# Nanobody design against an AbiEii/AbiGii family protein

The target is a nucleotidyl transferase AbiEii/AbiGii toxin family protein from Eurotiomycetidae.

Target sequence: MASPEKKSYLDKRDFEQGLKALDEEMGKNEMIAAFAPIRMITAGGFLAVMYLQSRSSTGDLDYLLEPEWAKDPDIQRPLKEAIFRTGERLFFDTEWANEDVALFVTSSTREELFRKAEEQNIVLFKGENLVLLAAPMEWAVERKIRRIYAVDRGRKAEFDMNDCLAMLKCLRERQDGPLDREYIRTLNVNSFDVLPDHQIMDLIATAYRDKYNEEIFR

Starting nanobody, numbered sequentially along the chain: QVQLVESGGSLVQPGGSLRLSCAASGRGFRITHMGWFRQAPGKEREFVAAIRFDDDRINYADSAKGRFTLSRDNTKNTVYLQMNSLKPDDTAVYYCAALAVDTGLSYPLYKLYWGQGTQVTVSS

Modelled complex:
Amino acid sequence: MASPEKKSYLDKRDFEQGLKALDEEMGKNEMIAAFAPIRMITAGGFLAVMYLQSRSSTGDLDYLLEPEWAKDPDIQRPLKEAIFRTGERLFFDTEWANEDVALFVTSSTREELFRKAEEQNIVLFKGENLVLLAAPMEWAVERKIRRIYAVDRGRKAEFDMNDCLAMLKCLRERQDGPLDREYIRTLNVNSFDVLPDHQIMDLIATAYRDKYNEEIFR
Amino acid sequence: QVQLVESGGSLVQPGGSLRLSCAASGRGFRITHMGWFRQAPGKEREFVAAIRFDDDRINYADSAKGRFTLSRDNTKNTVYLQMNSLKPDDTAVYYCAALAVDTGLSYPLYKLYWGQGTQVTVSS
């Protein structure tokens, strides 16, 4: 039975406390401390809360561990223990931070994502033992577009659209102008079989214009 | 790539001392950490000690504290593990490891490199 005090949705302050505590718990392990800092990237709702501020809370920190440590049990086991202990200390859900997205990421894709994240250099947290970077914004955008495209839109479509628009605005500002629509539509970093159709791209373009009074696509 | 060459492994009596060396070579890389692991027959590889090059901070496993000393030559990519008061439980293959980043790239890509190992045997 879950604790009646457990938080299922975490805001910016919760994540700040969680990452600080996680950094401390990671430092109790000799292997992690010896090769610190350990690097992760993240996207999704966490990025929306912490960096884009497009919403106030999300359910978890969905991370990818750096390639060198991704399959190393001497890092993975104590990392998962540190995550668990942090959740217990702060009364977070036991899966408040997880690597569930790794199911959809090959080893070569993980390497490419980290390469691009390091080039992008958006640091979300930096402690003695943990460095958390934003995933490449293009990867984050593609994930949101796919969620908007998905069949069951009614329950979370507003959050996913708002996140997507904020991520697109970030990309627009980075290149000082509207984005190539076909480039964005055909992003397939995640190697899915089906690309977003033109109808969803029109929906996104209209929502962007309504929100920001500018065009997102050229 | 980084190549690591260990030396100094030997047979020694309990209570004795050994000094292990590891020299790293390679171009186009900057080493950020170097250290030692060991693996005894039938056991998992375990961490022994490592040094972080940017501030010379050294971390030791509990099994090594007080008996082993890690040091490096600041003019080379070489680390030394001075092992004193050796016990039979210290018998293992000792592996050097180095974490390095490619200096030819505009972004850090970290990779852990391993040596071939050097045998340490502590017995009477």
């Amino acid at each position: 039975m879950a604790s009646p005090e457990k938080k299922s949705y975490l805001d910016k302050r919760d994540f700040e406390q969680g990452l600080k505590a996680l950094d401390e718990e990671m430092g109790k392990n000799e292997m992690i401390a010896a090769f610190a800092p350990i690097r992760m990237i993240t996207a999704g709702g966490f990025l929306a809360v912490m960096y884009l501020q497009s919403r106030s809370s999300t359910g978890d920190l969905d991370y990818l561990l750096e390639p060198e440590w991704a399959k190393d049990p001497d890092i993975q086991r104590p990392l998962k223990e540190a995550i668990f202990r942090t959740g217990e200390r702060l009364f977070f859900d036991t899966e408040w931070a997880n690597e569930d997205v790794a199911l959809f990421v090959t080893s070569s894709t993980r390497e490419e994502l980290f390469r691009k994240a390091e080039e992008q250099n958006i640091v979300l947290f930096k402690g003695e033992n943990l460095v958390l970077l934003a995933a490449p914004m293009e990867w984050a955008v593609e994930r949101k577009i796919r969620r908007i495209y998905a069949v069951d839109r009614g329950r979370k479509a507003e959050f996913d659209m708002n996140d997507c628009l904020a991520m697109l605005k970030c990309l627009r500002e980075r290149q000082d102008g509207p984005l190539d629509r076909e480039y964005i539509r055909t992003l397939n970093v995640n190697s899915f079989d089906v690309l977003p159709d033109h109808q969803i791209m029109d929906l996104i373009a209209t929502a962007y214009r309504d929100k920001y009074n500018e065009e997102i696509f050229r | 790539q980084v190549q690591l060459v260990e030396s100094g492994g030997s047979l020694v009596q309990p209570g004795g001392s050994l000094r292990l060396s590891c020299a790293a070579s390679g171009r186009g890389f900057r080493i950020t950490h170097m250290g030692w692991f060991r693996q005894a027959p039938g056991k998992e590889r375990e961490f022994v000690a490592a040094i972080r090059f940017d501030d010379d901070r050294i971390n030791y496993a509990d099994s090594a504290k007080g008996r082993f000393t890690l040091s490096r030559d600041n003019t080379k990519n070489t680390v030394y593990l001075q092992m004193n008061s050796l016990k039979p439980d210290d018998t293992a293959v000792y592996y050097c490891a180095a974490l390095a980043v490619d200096t030819g790239l505009s972004y850090p890509l970290y990779k852990l490199y391993w040596g071939q190992g050097t045998q340490v045997t502590v017995s009477s």

All structures and outcomes here are computed predictions that only experiments could confirm.

## 1. A50→E + Y110→F

The binder's A50 in CDR2 grazes target A34 and F35, while Y110 in CDR3 rests against target R39 and hydrogen-bonds to it. The candidate ranks far worse than its parent, the starting design.

No reliable pose emerges. A charge beside a hydrophobic patch and the loss of tyrosine's hydroxyl are both plausible costs, but their effects cannot be separated.

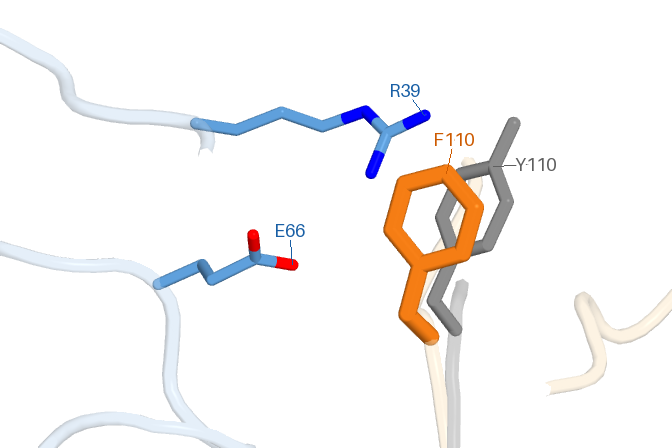
Y110→F overlaid on the parent's pose near target R39 and E66, with the old side chain gray, the new one orange and target residues blue. In every panel, a dashed line is a polar contact in that particular model; the text counts only contacts that most of the models share.

## 2. R52→K + L112→F

In CDR2, R52 forms a salt bridge with target E128. CDR3's L112 lies against target F35, E68 and W69, and its backbone hydrogen-bonds to E68. Together the edits rank worse.

The binder cannot be placed with confidence. Lysine may replace arginine poorly, or the phenyl ring may crowd a site that fits leucine.

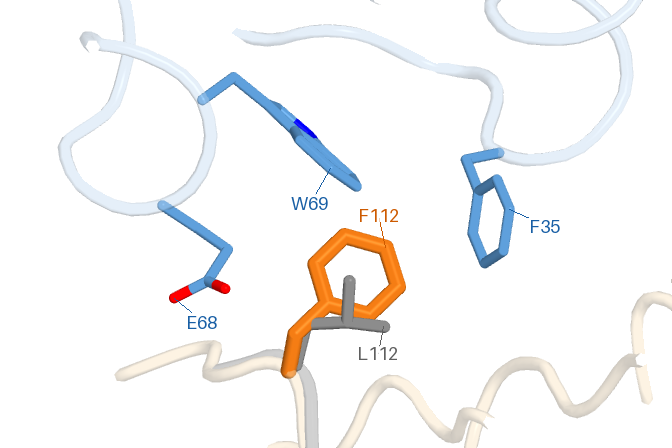
L112→F overlaid on the parent's pose, with target F35, E68 and W69.

## 3. L112→P

This edit changes only the leucine that meets target F35, E68 and W69. It ranks far worse than the parent.

There is no dependable pose to inspect. Proline lacks an amide hydrogen and restricts the backbone, so it probably disturbs both the hydrogen bond to E68 and the surrounding packing.

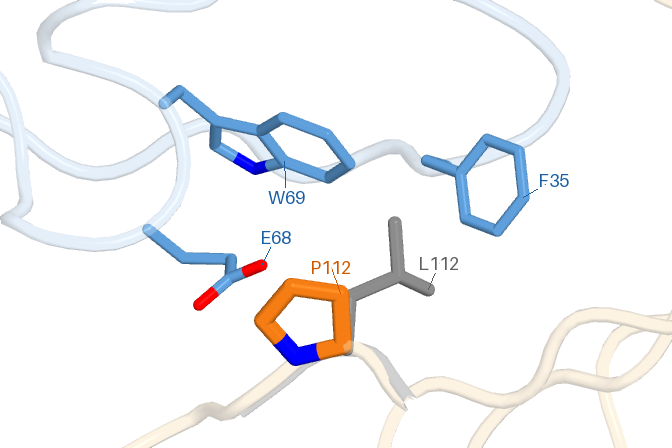
L112→P superposed on the parent beside target F35, E68 and W69.

## 4. R57→N

Like R52, the binder's R57 in CDR2 pairs with target E128. With asparagine here, the candidate ranks far worse.

The complex is too uncertain to give contacts. Asparagine is shorter and neutral, which suggests that this position needs reach, positive charge or both.

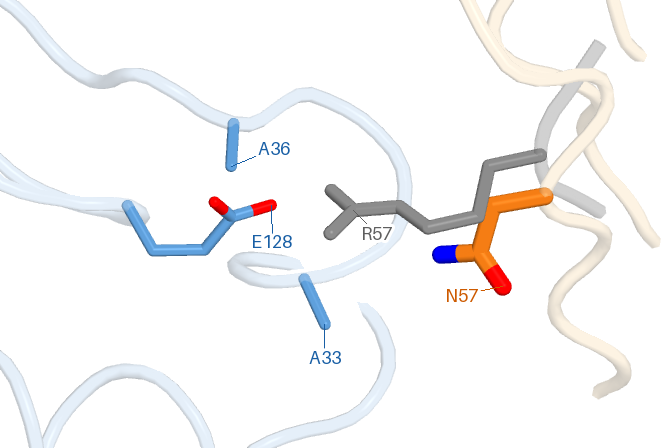
R57→N with target A33, A36 and E128.

## 5. P108→N

P108 in CDR3 sits against target E118. The candidate ranks better and becomes the parent.

N108 hydrogen-bonds to E118, and its backbone bonds to target R39. An amide likely suits the neighboring carboxylate better than a proline ring, which cannot donate a hydrogen bond.

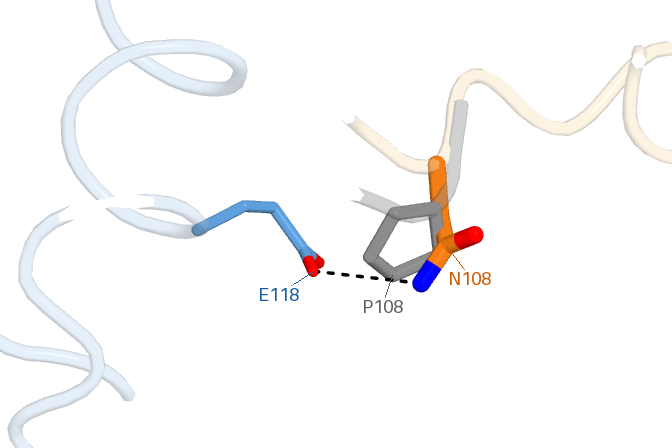
P108→N beside target E118.

## 6. L99→K

CDR3's L99 contacts the target aromatics F35 and W69. Lysine ranks better and is carried forward with N108.

K99 forms salt bridges with target E66 and E68, so the gain probably comes from reaching the acidic rim of the aromatic patch. Elsewhere, binder K65 and Y107 gain contacts with target E30 and E119 respectively, while N108 loses its hydrogen bonds and L109 leaves target P67.

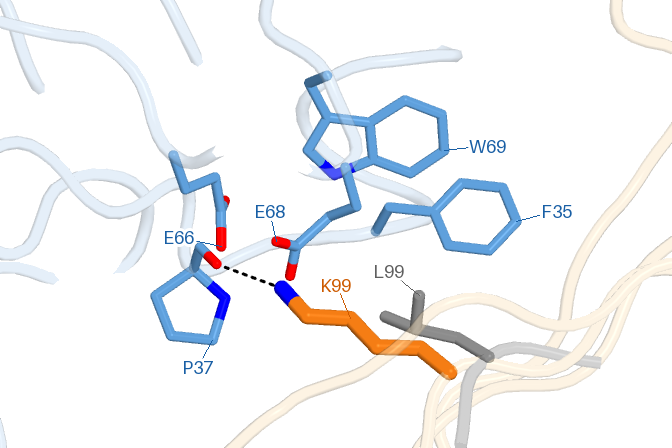
L99→K among target F35, P37, E66, E68 and W69.

## 7. F29→Y

F29 in CDR1 has no consistent contact with the target. The ranking is essentially unchanged, and the parent stays.

Y29 also makes no lasting contact, likely leaving its hydroxyl without a target partner. Binder R45 gains a salt bridge with target D74, and Y107 loses contact with target E118.

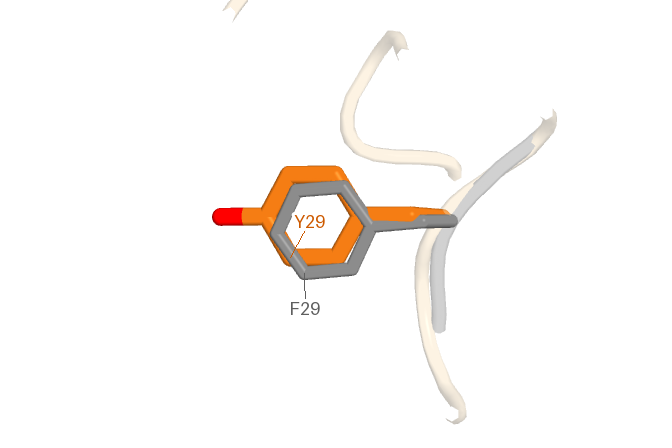
F29→Y with the parent overlaid on the new pose and no target residue close enough to draw.

## 8. H33→W

Also in CDR1, H33 leans on target F35 and hydrogen-bonds to the backbone of target A36. Tryptophan ranks far worse.

No convincing binding pose remains. The larger ring probably cannot fit where histidine both packs and bonds.

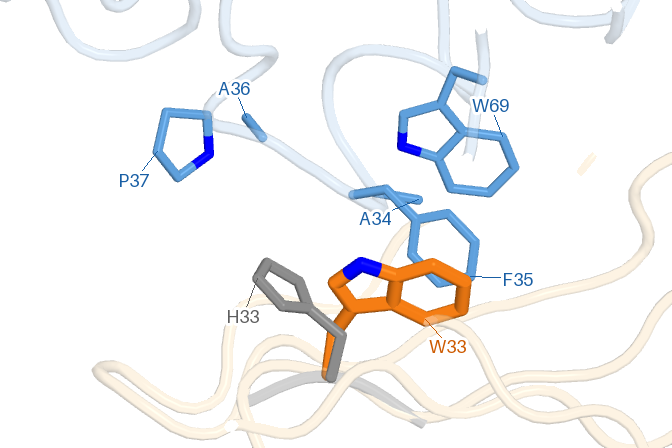
H33→W overlaid on the parent's pose, with target A34, F35, A36, P37 and W69.

## 9. N59→D + K99→R

N59 in CDR2 hydrogen-bonds to target E30 and touches E30, A33 and A34, while binder K99 pairs with target E66 and E68. This combination ranks worse.

D59 keeps only the A34 contact. R99 retains both salt bridges, packs against target F35 and E68, and bonds to the F35 backbone. The binder also loses H33's hydrogen bond, R52's salt bridge and K65's contact, and its D62 sits near target E30. Repulsion between D59 and E30 is a plausible cause, though neither edit is tested alone.

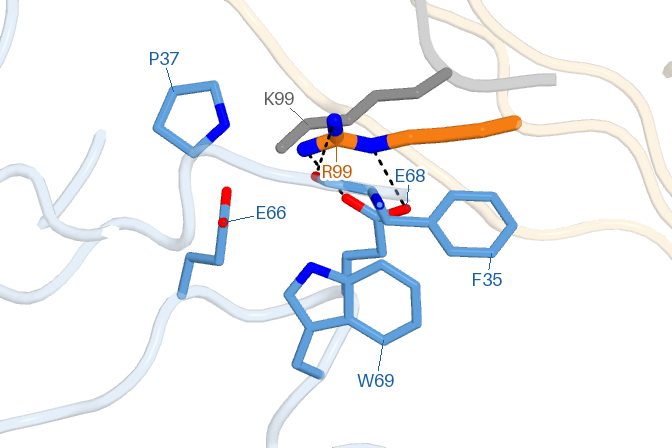
K99→R among target F35, P37, E66, E68 and W69.

## 10. R52→K

The edit at binder R52, a salt-bridge partner of target E128, now comes alone. The candidate ranks worse than the parent.

K52 only brushes target A36 and E128. Positive charge alone seems insufficient, and arginine's longer reach and broader hydrogen-bonding group probably matter.

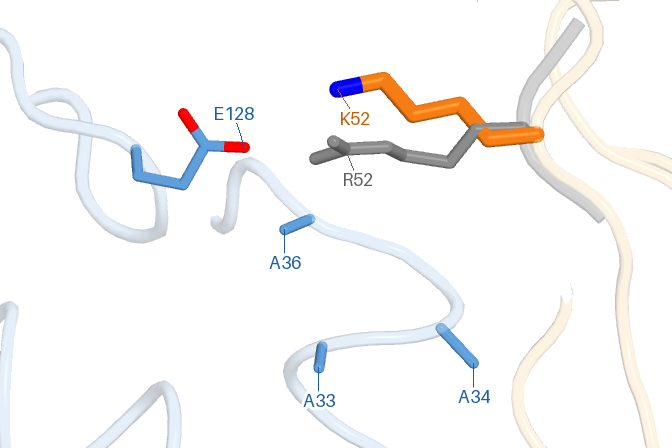
R52→K near target A33, A34, A36 and E128.

## 11. Y110→T

In the parent, the binder's Y110 lies against target R39. Threonine ranks worse.

T110 scarcely reaches target R39 and E68, suggesting that it is too small to replace the ring's packing. Binder R45 gains a salt bridge with target D74, while K65 loses contact with target E30.

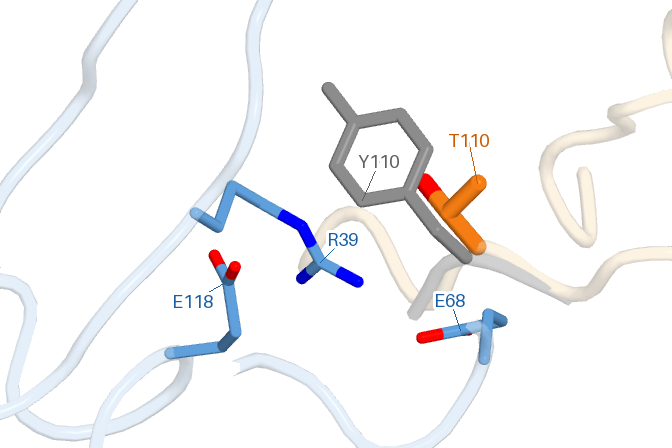
Y110→T with target R39, E68 and E118.

## 12. F53→L + L109→R

Neither F53 in CDR2 nor L109 in CDR3 touches the target consistently in the parent. The pair ranks better, and both edits are kept.

L53 still makes no lasting contact, but R109 forms a salt bridge with target E111. That bridge may explain the gain, although no candidate isolates it. Binder R45 also pairs with target D74, K99 trades its bridge to target E66 for packing against F35, Y110 meets target E68, and Y107 leaves target E119.

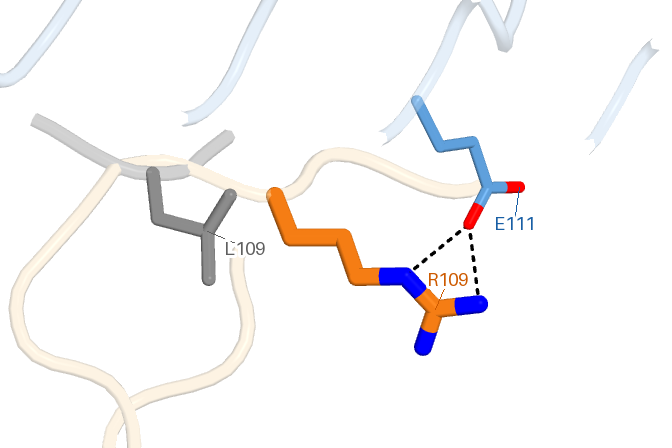
L109→R beside target E111.

## 13. F29→Y

This CDR1 edit recurs on the new parent, where F29 still lacks a stable target contact. The candidate ranks about level and is not kept.

Y29 gains no contact, consistent with a position outside the interface.

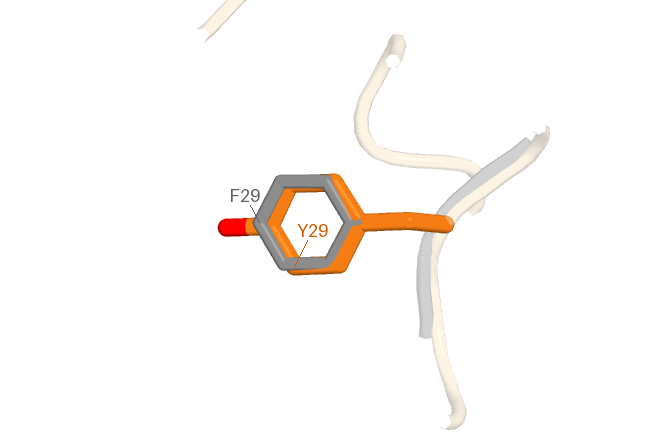
F29→Y, with no target residue near enough to show.

## 14. D102→N

D102 in CDR3 has no regular partner on the target. Removing its charge leaves the ranking about the same, so the parent stands.

N102 finds no partner either. Binder K99 regains target E66 but loses F35, Y107 regains target E119, and Y110 loses target E68, apparently with little net effect.

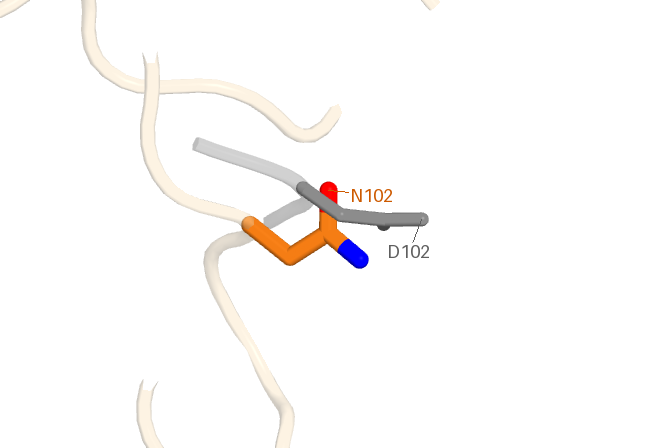
D102→N, with no target residue within drawing range.

## Final design and target preferences

The best design is candidate 12, carrying F53→L + L99→K + P108→N + L109→R. It ranks far better than the start, and its predicted interface is moderately confident.

Final sequence: QVQLVESGGSLVQPGGSLRLSCAASGRGFRITHMGWFRQAPGKEREFVAAIRLDDDRINYADSAKGRFTLSRDNTKNTVYLQMNSLKPDDTAVYYCAAKAVDTGLSYNRYKLYWGQGTQVTVSS

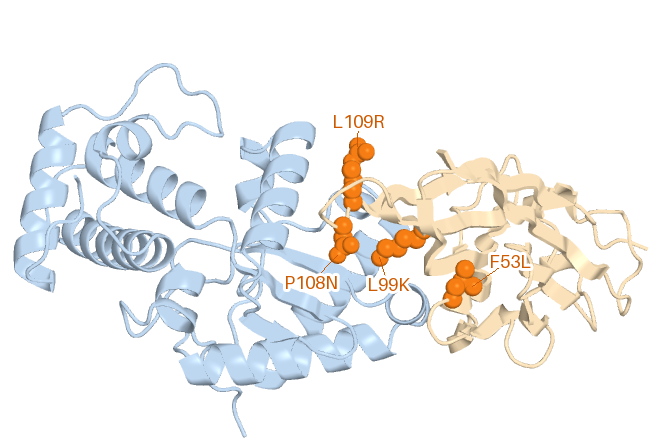
The final complex, with the target pale blue, the binder pale orange and side chains that differ from the start as orange spheres.

The predictions favor a closely fitted hydrophobic center. Binder F37, F47, A50 and L112 cover the patch formed by target M31, A34, F35 and W69. Histidine suits binder position 33, where it also bonds to the target backbone, and tyrosine at 110 provides a broad surface against target R39.

Around this center, they favor long, positive side chains facing target acids: R57 with E128, K99 with E68, R109 with E111, and the framework's R45 with D72 and D74 and K65 with E30. Neutral amides at binder positions 59 and 108 bond to target E30 and E118. Arginine is preferred over lysine at 52, where it ends up bonding to the backbone of target A36.

The predictions argue against tryptophan at 33, proline at 112, a short neutral residue at 57 and a small one at 110. Acids at 50 and 59 and phenylalanine at 112 are also suspect, though each appears only alongside another edit.